# Fitting a nanobody to a cyanovirin-N domain

A tyrosine on one of the target's strands lies against the arginine, leucine and tryptophan of a designed nanobody. The target is a cyanovirin-N domain-containing protein from Sordariomycetes fungi, and the site spans several strands and their neighboring loops. Every structure and binding effect here is computed, not measured.

Target sequence: MHFTTTLASLVLLGSSTISGVEAKCFTSGITWPGGLHVFVAEVERECRCGAFAGTFRPGEVKYKCIQYGSGTKMEYSITNKNTRDSFDLQDEHCIGGLSDEIRGCSRGGSSEKSGWVFTSDPNEGRC

Starting nanobody: QLQLVESGGGLVQAGGSLRLSCTASGSYNTSGWFRQGPGKEREFVASIEVVSNKKYYVDSVKGRFTISRDNAKNTLYLQMNSLKSEDTAVYYCAAYSANDGGPKLHWGKGTRVTVSS

Structure prediction before any mutation:
């Protein structure tokens, strides 16, 4: 029977991940406290019509904290590293960037992709 | 385990000035200021990159606020001039750590700024 494909496959095969995403997983902190689909769904909502929608100015960081129960928070951020131009980040790229850190990093992660930094980070505490 | 401590908040009249300080206990790549007004989401105000010294501001504070660093004291500053009532918020120092498997965002506890008319 095949025991070996589950975790390695998610990291290697899942979502066509960019190599930098896996190299940027946090090595400390808590793990995601439930089914990953919950956190991917909240990221999708924030990208489409929430904190990450709209224009990012040069160097701007947008940030969202979402509470999970009484003792755990999910901290998401996106940085526009472009020094000259404002951009609207397309929903697919926003969702993909944040969700890759969720699916690819058991303690969250932060990766730079094409001039954007995506961070998805489960932490203890309250927002 | 980067720690960030803010100070300098207070009550000030519109048109006045305040300087916020944030002292860090470790290394970081980028640091900045965010604020959270009553009933609002935490929003970006300004940031500075450690190596390049490039500075970034949200449009609503350009020309009024200046971000700077003192490298010897590992301290980040926000000089806030021509304050408006809309600047009323809890101001948070934030920094991305330099050593934590990728840039991880760390927060101070915040310092309250109240601008009265």
């Amino acid at each position: 029977m095949h025991f070996t494909t589950t975790l390695a496959s998610l990291v290697l095969l899942g979502s066509s991940t960019i190599s930098g995403v896996e190299a940027k997983c946090f090595t400390s902190g808590i793990t995601w406290p439930g089914g990953l689909h919950v956190f991917v769904a909240e990221v999708e909502r924030e990208c489409r019509c929430g904190a990450f929608a709209g224009t990012f100015r040069p160097g701007e960081v947008k940030y969202k904290c979402i509470q999970y129960g009484s003792g755990t928070k999910m901290e998401y951020s996106i940085t526009n590293k472009n020094t000259r131009d404002s951009f609207d980040l397309q929903d697919e790229h926003c969702i993909g960037g944040l969700s890759d850190e969720i699916r690819g990093c058991s303690r969250g992660g932060s990766s730079e992709k094409s001039g954007w930094v995506f961070t998805s980070d489960p932490n203890e505490g309250r927002c | 385990q980067l720690q960030l401590v803010e100070s300098g908040g207070g009550l000030v009249q519109a048109g006045g000035s305040l300087r916020l300080s944030c002292t860090a206990s470790g290394s970081y790549n980028t640091s900045g200021w965010f604020r959270q007004g009553p009933g609002k989401e935490r929003e970006f105000v300004a940031s500075i990159e450690v190596v390049s010294n490039k500075k970034y501001y949200v449009d609503s504070v350009k020309g009024r606020f200046t971000i700077s660093r003192d490298n010897a004291k590992n301290t980040l500053y926000l000089q806030m001039n021509s304050l408006k009532s809309e600047d009323t918020a809890v101001y948070y120092c934030a920094a991305y750590s330099a050593n934590d498997g990728g840039p991880k965002l760390h927060w101070g506890k915040g310092t309250r700024v109240t601008v009265s008319s």

Numbering runs sequentially along each chain, not by an antibody scheme. Each variant is built from and compared with the working design, the best one so far.

## Tyr56 to Phe and Lys104 to Val

The binder's Tyr56 rests against target Pro58, Gly59 and Thr83. Its Lys104 touches target Phe26, forms a salt bridge with Asp121 and hydrogen-bonds to Asn123. The variant with Phe56 and Val104 is predicted to be far less able to bind.

No reliable bound arrangement emerges. Losing the lysine's charge is a plausible cause, but the tyrosine's hydroxyl disappears too, and their effects cannot be separated.

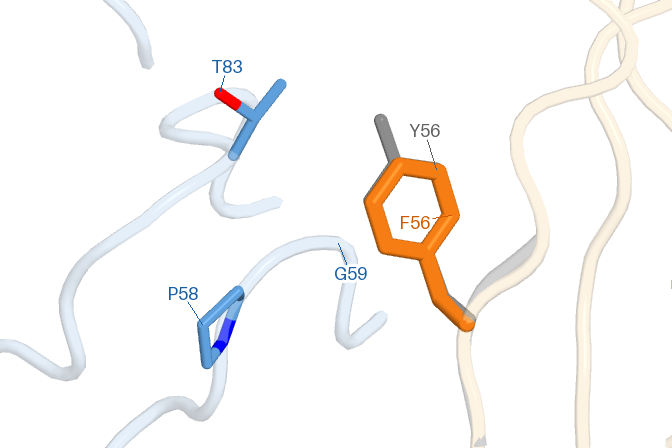
Tyr56 to Phe, overlaid on the earlier pose, with the old side chain gray, the new one orange and target Pro58, Gly59 and Thr83 blue. Here and below, any dashes link polar atoms that lie close in one sampled model; the discussion ignores those that don't recur across predictions.

## Gly101 to Ala

The binder's Gly101 only grazes target Ala23, Lys24 and Cys25. Swapping it for alanine makes predicted binding much weaker.

The nanobody can no longer be placed with confidence. Glycine allows backbone angles that other residues resist, so this loop may need its flexibility or its small size.

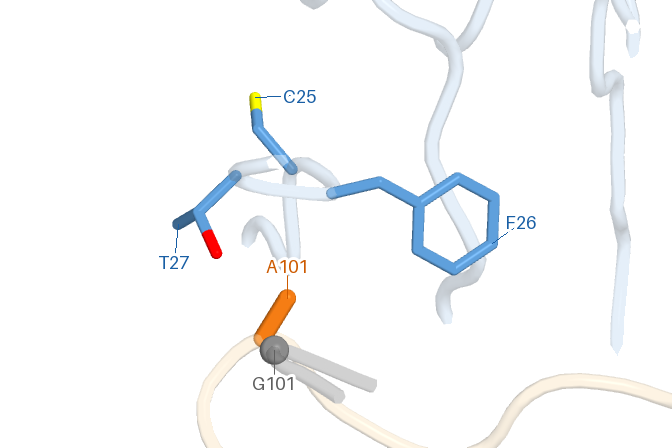
Gly101 to Ala, with target Cys25, Phe26 and Thr27.

## Tyr56 to Gln and Gly101 to Tyr

Glutamine replaces the binder's ring beside target Pro58, Gly59 and Thr83, while tyrosine replaces the glycine near target Ala23 through Cys25. For modelled binding, the pair is highly detrimental.

There is no dependable complex to inspect. Lost packing at position 56, a disturbed loop at 101 or both could be responsible.

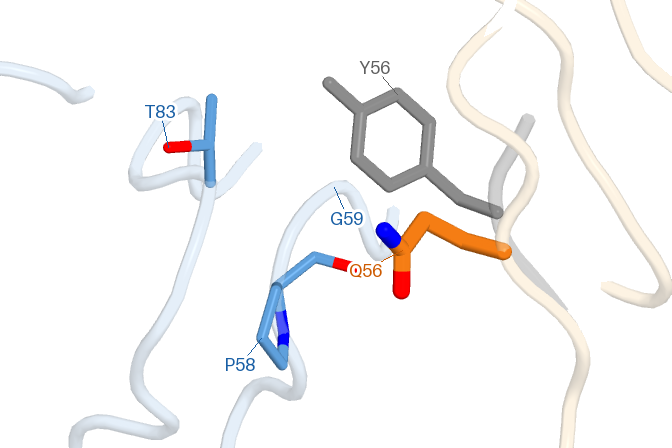
Tyr56 to Gln, with target Pro58, Gly59 and Thr83.

## Pro103 to His

The binder's Pro103 sits against target Ser110 and hydrogen-bonds to it through the backbone. Carrying histidine here, the nanobody is expected to bind worse than the working design, still the starting sequence.

Its position on the target becomes uncertain. Perhaps a polar aromatic ring fits this spot poorly.

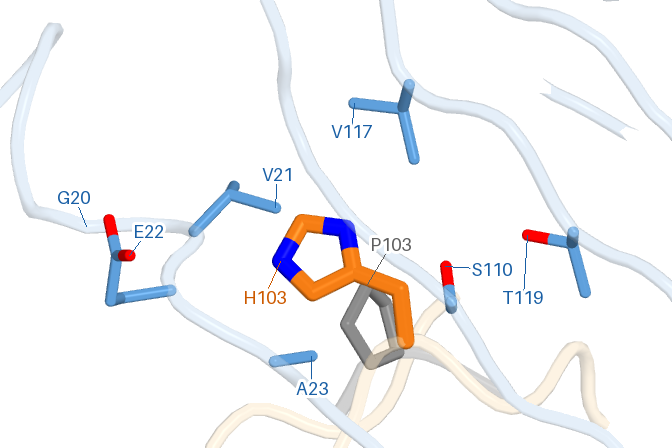
Pro103 to His, with target residues including Ser110, Val117 and Thr119.

## Tyr96 to Phe

The binder's Tyr96 hydrogen-bonds to target Ser77 and Thr79, and phenylalanine removes just its hydroxyl. This variant is predicted to be far better able to bind, and it becomes the working design.

Phe96 gives up those bonds and settles against target Val61. A buried hydroxyl must repay the cost of leaving water, so a purely hydrophobic contact may be the better bargain on these strands.

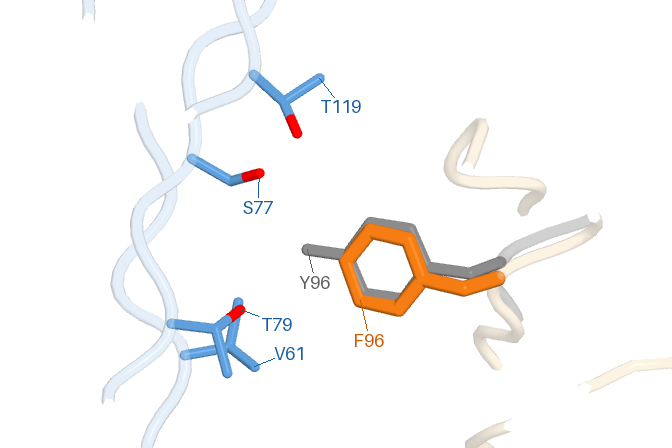
Tyr96 to Phe, with target Val61, Ser77, Thr79 and Thr119.

## Asp100 to Tyr

In the working design, Asp100 shares a backbone-to-backbone hydrogen bond with target Thr27. A swap to tyrosine makes computed binding weaker.

The backbone bond survives, so it does not explain the decline. A small, charged side chain may suit this polar target loop better than a bulky ring.

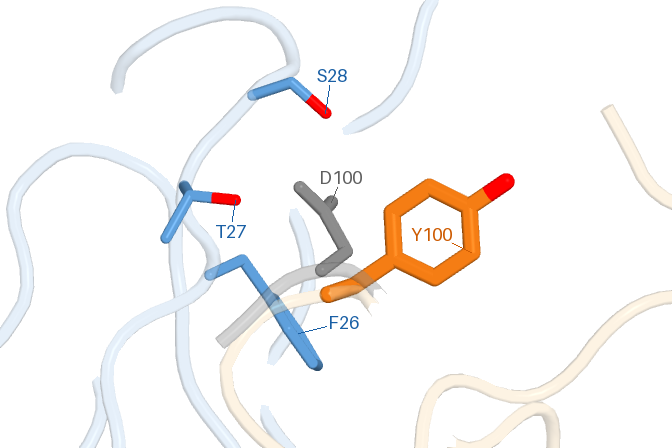
Asp100 to Tyr, with target Phe26, Thr27 and Ser28.

## Glu49 to Asn

The binder's Glu49 has no lasting contact with the target at this stage. For predicted binding, changing it to the shorter, neutral asparagine is strongly detrimental.

Asn49 makes no stable contact either, and the bond between binder Asp100 and target Thr27 disappears. An indirect effect through charge or loop positioning is possible, but the cause is unclear.

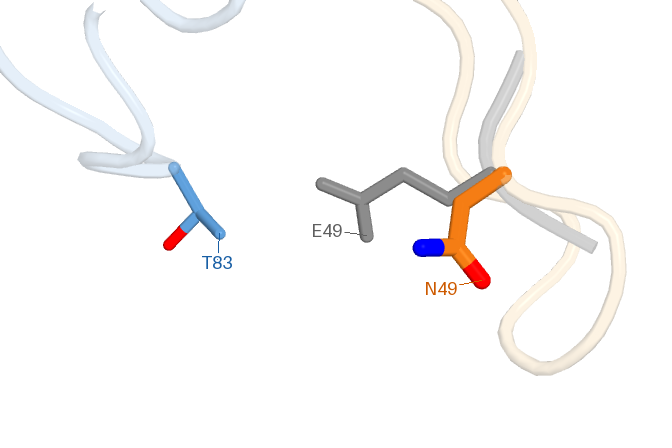
Glu49 to Asn, with target Thr83.

## Tyr56 to Gln

Here the binder's Tyr56, lying across target Pro58, Gly59 and Thr83, changes alone. With glutamine there, the nanobody is expected to bind far worse than the working design.

Gln56 still touches Pro58 and adds a hydrogen bond to the Thr83 backbone, but no longer packs against Gly59 or Thr83. That bond apparently cannot replace a broad aromatic face.

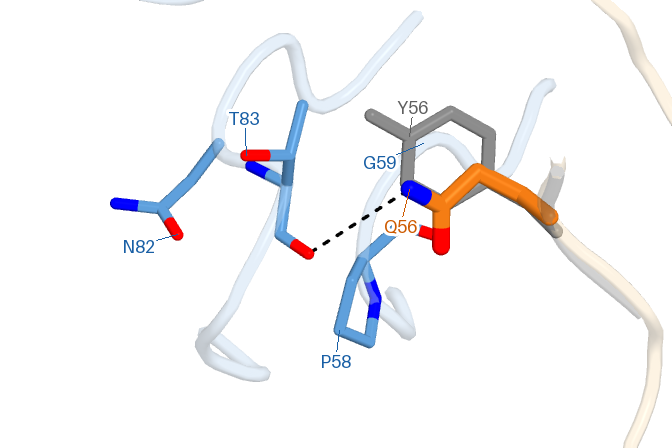
Tyr56 to Gln, with target Pro58, Gly59, Asn82 and Thr83.

## Val51 to Asp and Leu105 to Phe

The binder's Val51 has no regular partner on the target, while its Leu105 leans on target Tyr63. Aspartate at 51 with phenylalanine at 105 is predicted to leave the binder much less able to bind.

Phe105 meets target Val61 instead of Tyr63, and Asp51 gains no partner. Either the shifted packing or the added charge could be at fault.

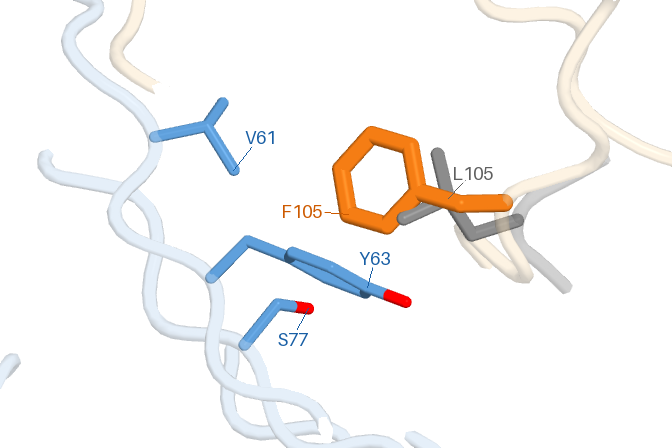
Leu105 to Phe, with target Val61, Tyr63 and Ser77.

## Lys54 to Gly

The binder's Lys54 lies against target Thr83. Trimming it to glycine makes little difference to modelled binding, and the working design keeps its lysine.

The Thr83 contact goes, as does the backbone bond from binder Asp100 to target Thr27, while binder Glu49 gains a salt bridge to target Lys81. These changes may offset each other, or each may matter little.

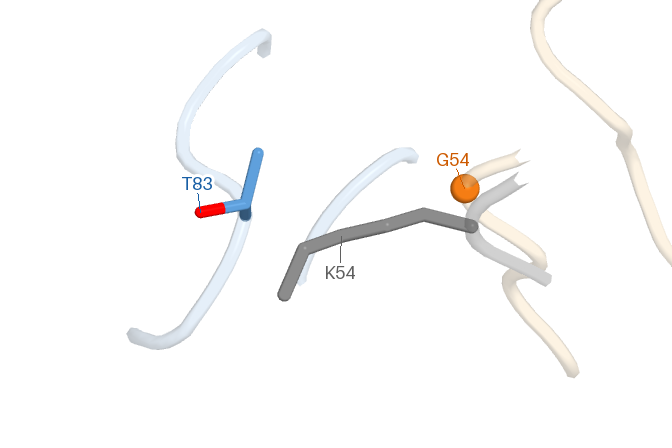
Lys54 to Gly, with target Thr83.

## Val50 to Ile and Lys104 to Arg

The binder's Val50 makes no persistent target contact, whereas its Lys104 touches target Phe26 and pairs with Asp121. For predicted binding, isoleucine at 50 with arginine at 104 is beneficial, and both join Phe96 in the working design.

Arg104 keeps the lysine's contacts, packs against Asp121 and hydrogen-bonds to the backbone of target Ser28. Its flat, charged tip can serve several partners, which may explain the gain. Ile50 finds no partner, but the salt bridge from binder Glu49 to target Lys81 also appears, and neither swap can take sole credit.

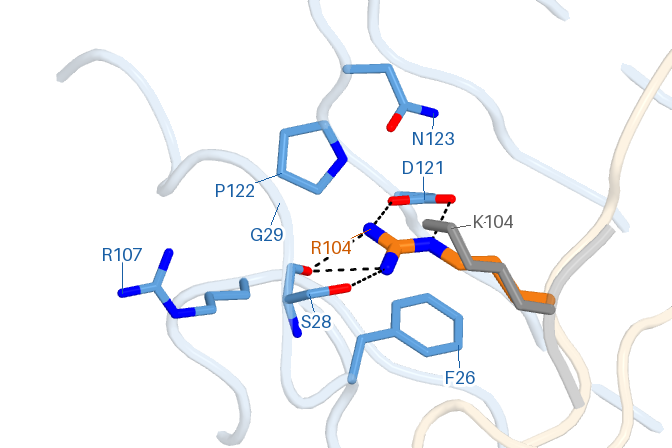
Lys104 to Arg, with target residues including Phe26, Ser28 and Asp121.

## Gly102 to Asp

The binder's Gly102 brushes target Lys24, Phe26 and Ser110. Carrying aspartate instead, the nanobody is computed to bind far worse than the working design.

Asp102 touches Phe26 and hydrogen-bonds to target Thr27 and Ser28. However, binder Asp100 loses its backbone bond to Thr27, and binder Pro103 leaves Ser110 for Phe26. The new contacts seem to come at the price of a rearranged loop.

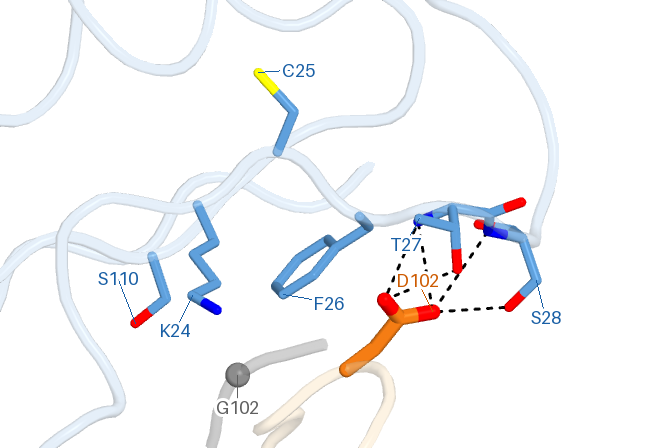
Gly102 to Asp, with target Lys24 through Ser28 and Ser110.

## Thr30 to Leu and Asp100 to Pro

The binder's Thr30 has no consistent target contact. Its Asp100 now hydrogen-bonds to target Thr27 and Ser28, besides pairing backbones with Thr27. The variant with Leu30 and Pro100 is predicted to be far less able to bind.

Leu30 only skims target Val61 and Thr79, and Pro100 scarcely reaches target Cys25 and Thr27. Proline has neither a backbone NH nor a carboxylate, so the lost hydrogen bonds are a likely cause, though Leu30 may contribute.

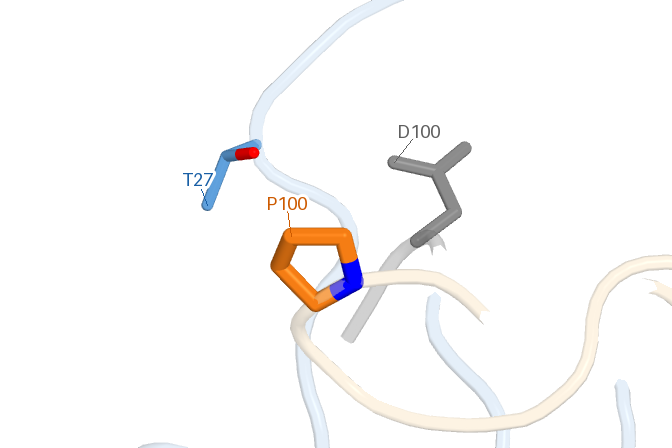
Asp100 to Pro beside target Thr27, with the old binder overlaid on the new pose.

## Pro103 to Leu

The binder's Pro103 still rests against target Ser110 and bonds to it through the backbone. Swapping it for leucine makes modelled binding stronger, and Leu103 enters the working design.

The backbone bond remains, but no new steady contact accounts for the gain. Leucine may relax the loop or offer loose hydrophobic cover near target Phe26 and Val117.

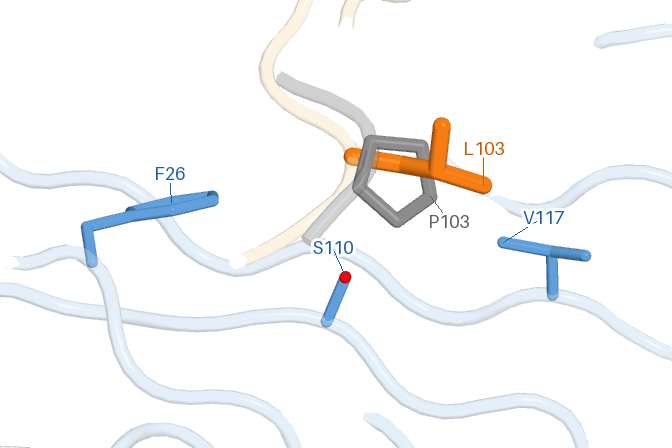
Pro103 to Leu, with target Phe26, Ser110 and Val117.

## Leu103 to Ala

The binder's Leu103 holds target Ser110 by that backbone hydrogen bond. For computed binding, shortening it to alanine is detrimental, so leucine stays.

Ala103 makes the same bond. Since alanine also lacks proline's constraint, leucine's advantage probably involves its larger nonpolar side chain. The histidine variant suggests that bulk alone is not enough.

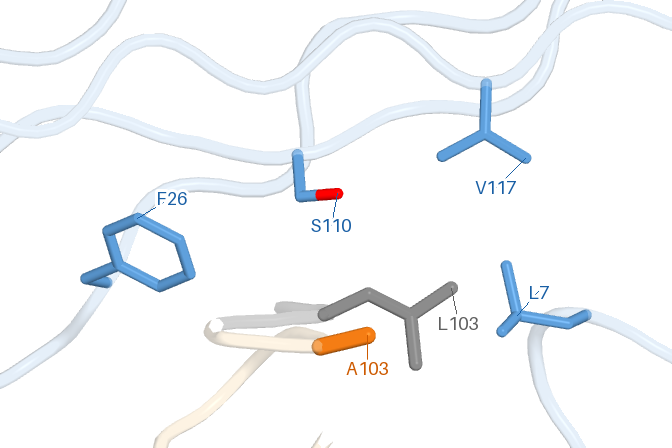
Leu103 to Ala, with target Leu7, Phe26, Ser110 and Val117.

## The resulting design

The best design overall carries Val50 to Ile, Tyr96 to Phe, Pro103 to Leu and Lys104 to Arg. It is predicted to bind far better than the starting nanobody, with a confidently modelled interface.

Final sequence: QLQLVESGGGLVQAGGSLRLSCTASGSYNTSGWFRQGPGKEREFVASIEIVSNKKYYVDSVKGRFTISRDNAKNTLYLQMNSLKSEDTAVYYCAAFSANDGGLRLHWGKGTRVTVSS

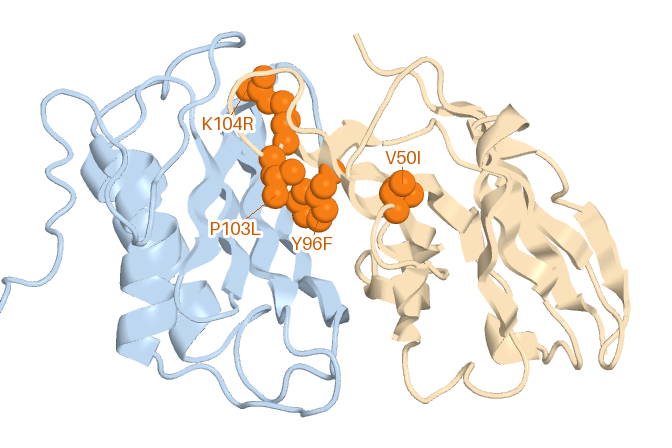
The final complex, with the target pale blue, the binder pale orange and the changed side chains as orange spheres.

## What this target wants from a binder

The predictions favor hydrophobic cover over the target's strands. The binder's Phe34, Phe44 and Phe96 gather around target Val61, with phenylalanine much preferred to tyrosine at 96. Its Arg42, Leu105 and Trp107 meet target Tyr63, and its Tyr56 spreads a ring across target Pro58, Gly59 and Thr83.

Around that core, binder Glu41, Glu49, Asp59 and Arg104 pair with the opposite charges of target Lys64, Lys81, Arg57 and Asp121, respectively. Positions 41 and 59 are untested, and Arg104 is tested only alongside Ile50. In the binder's long loop, the predictions favor aspartate at 100 for target Thr27 and Ser28, glycines at 101 and 102, and a sizable aliphatic side chain at 103.

They argue against replacing either glycine, putting tyrosine at 100, or trading Tyr56 for glutamine or Glu49 for asparagine. On this surface, they do not favor a new hydrogen bond that costs existing packing or displaces the loop.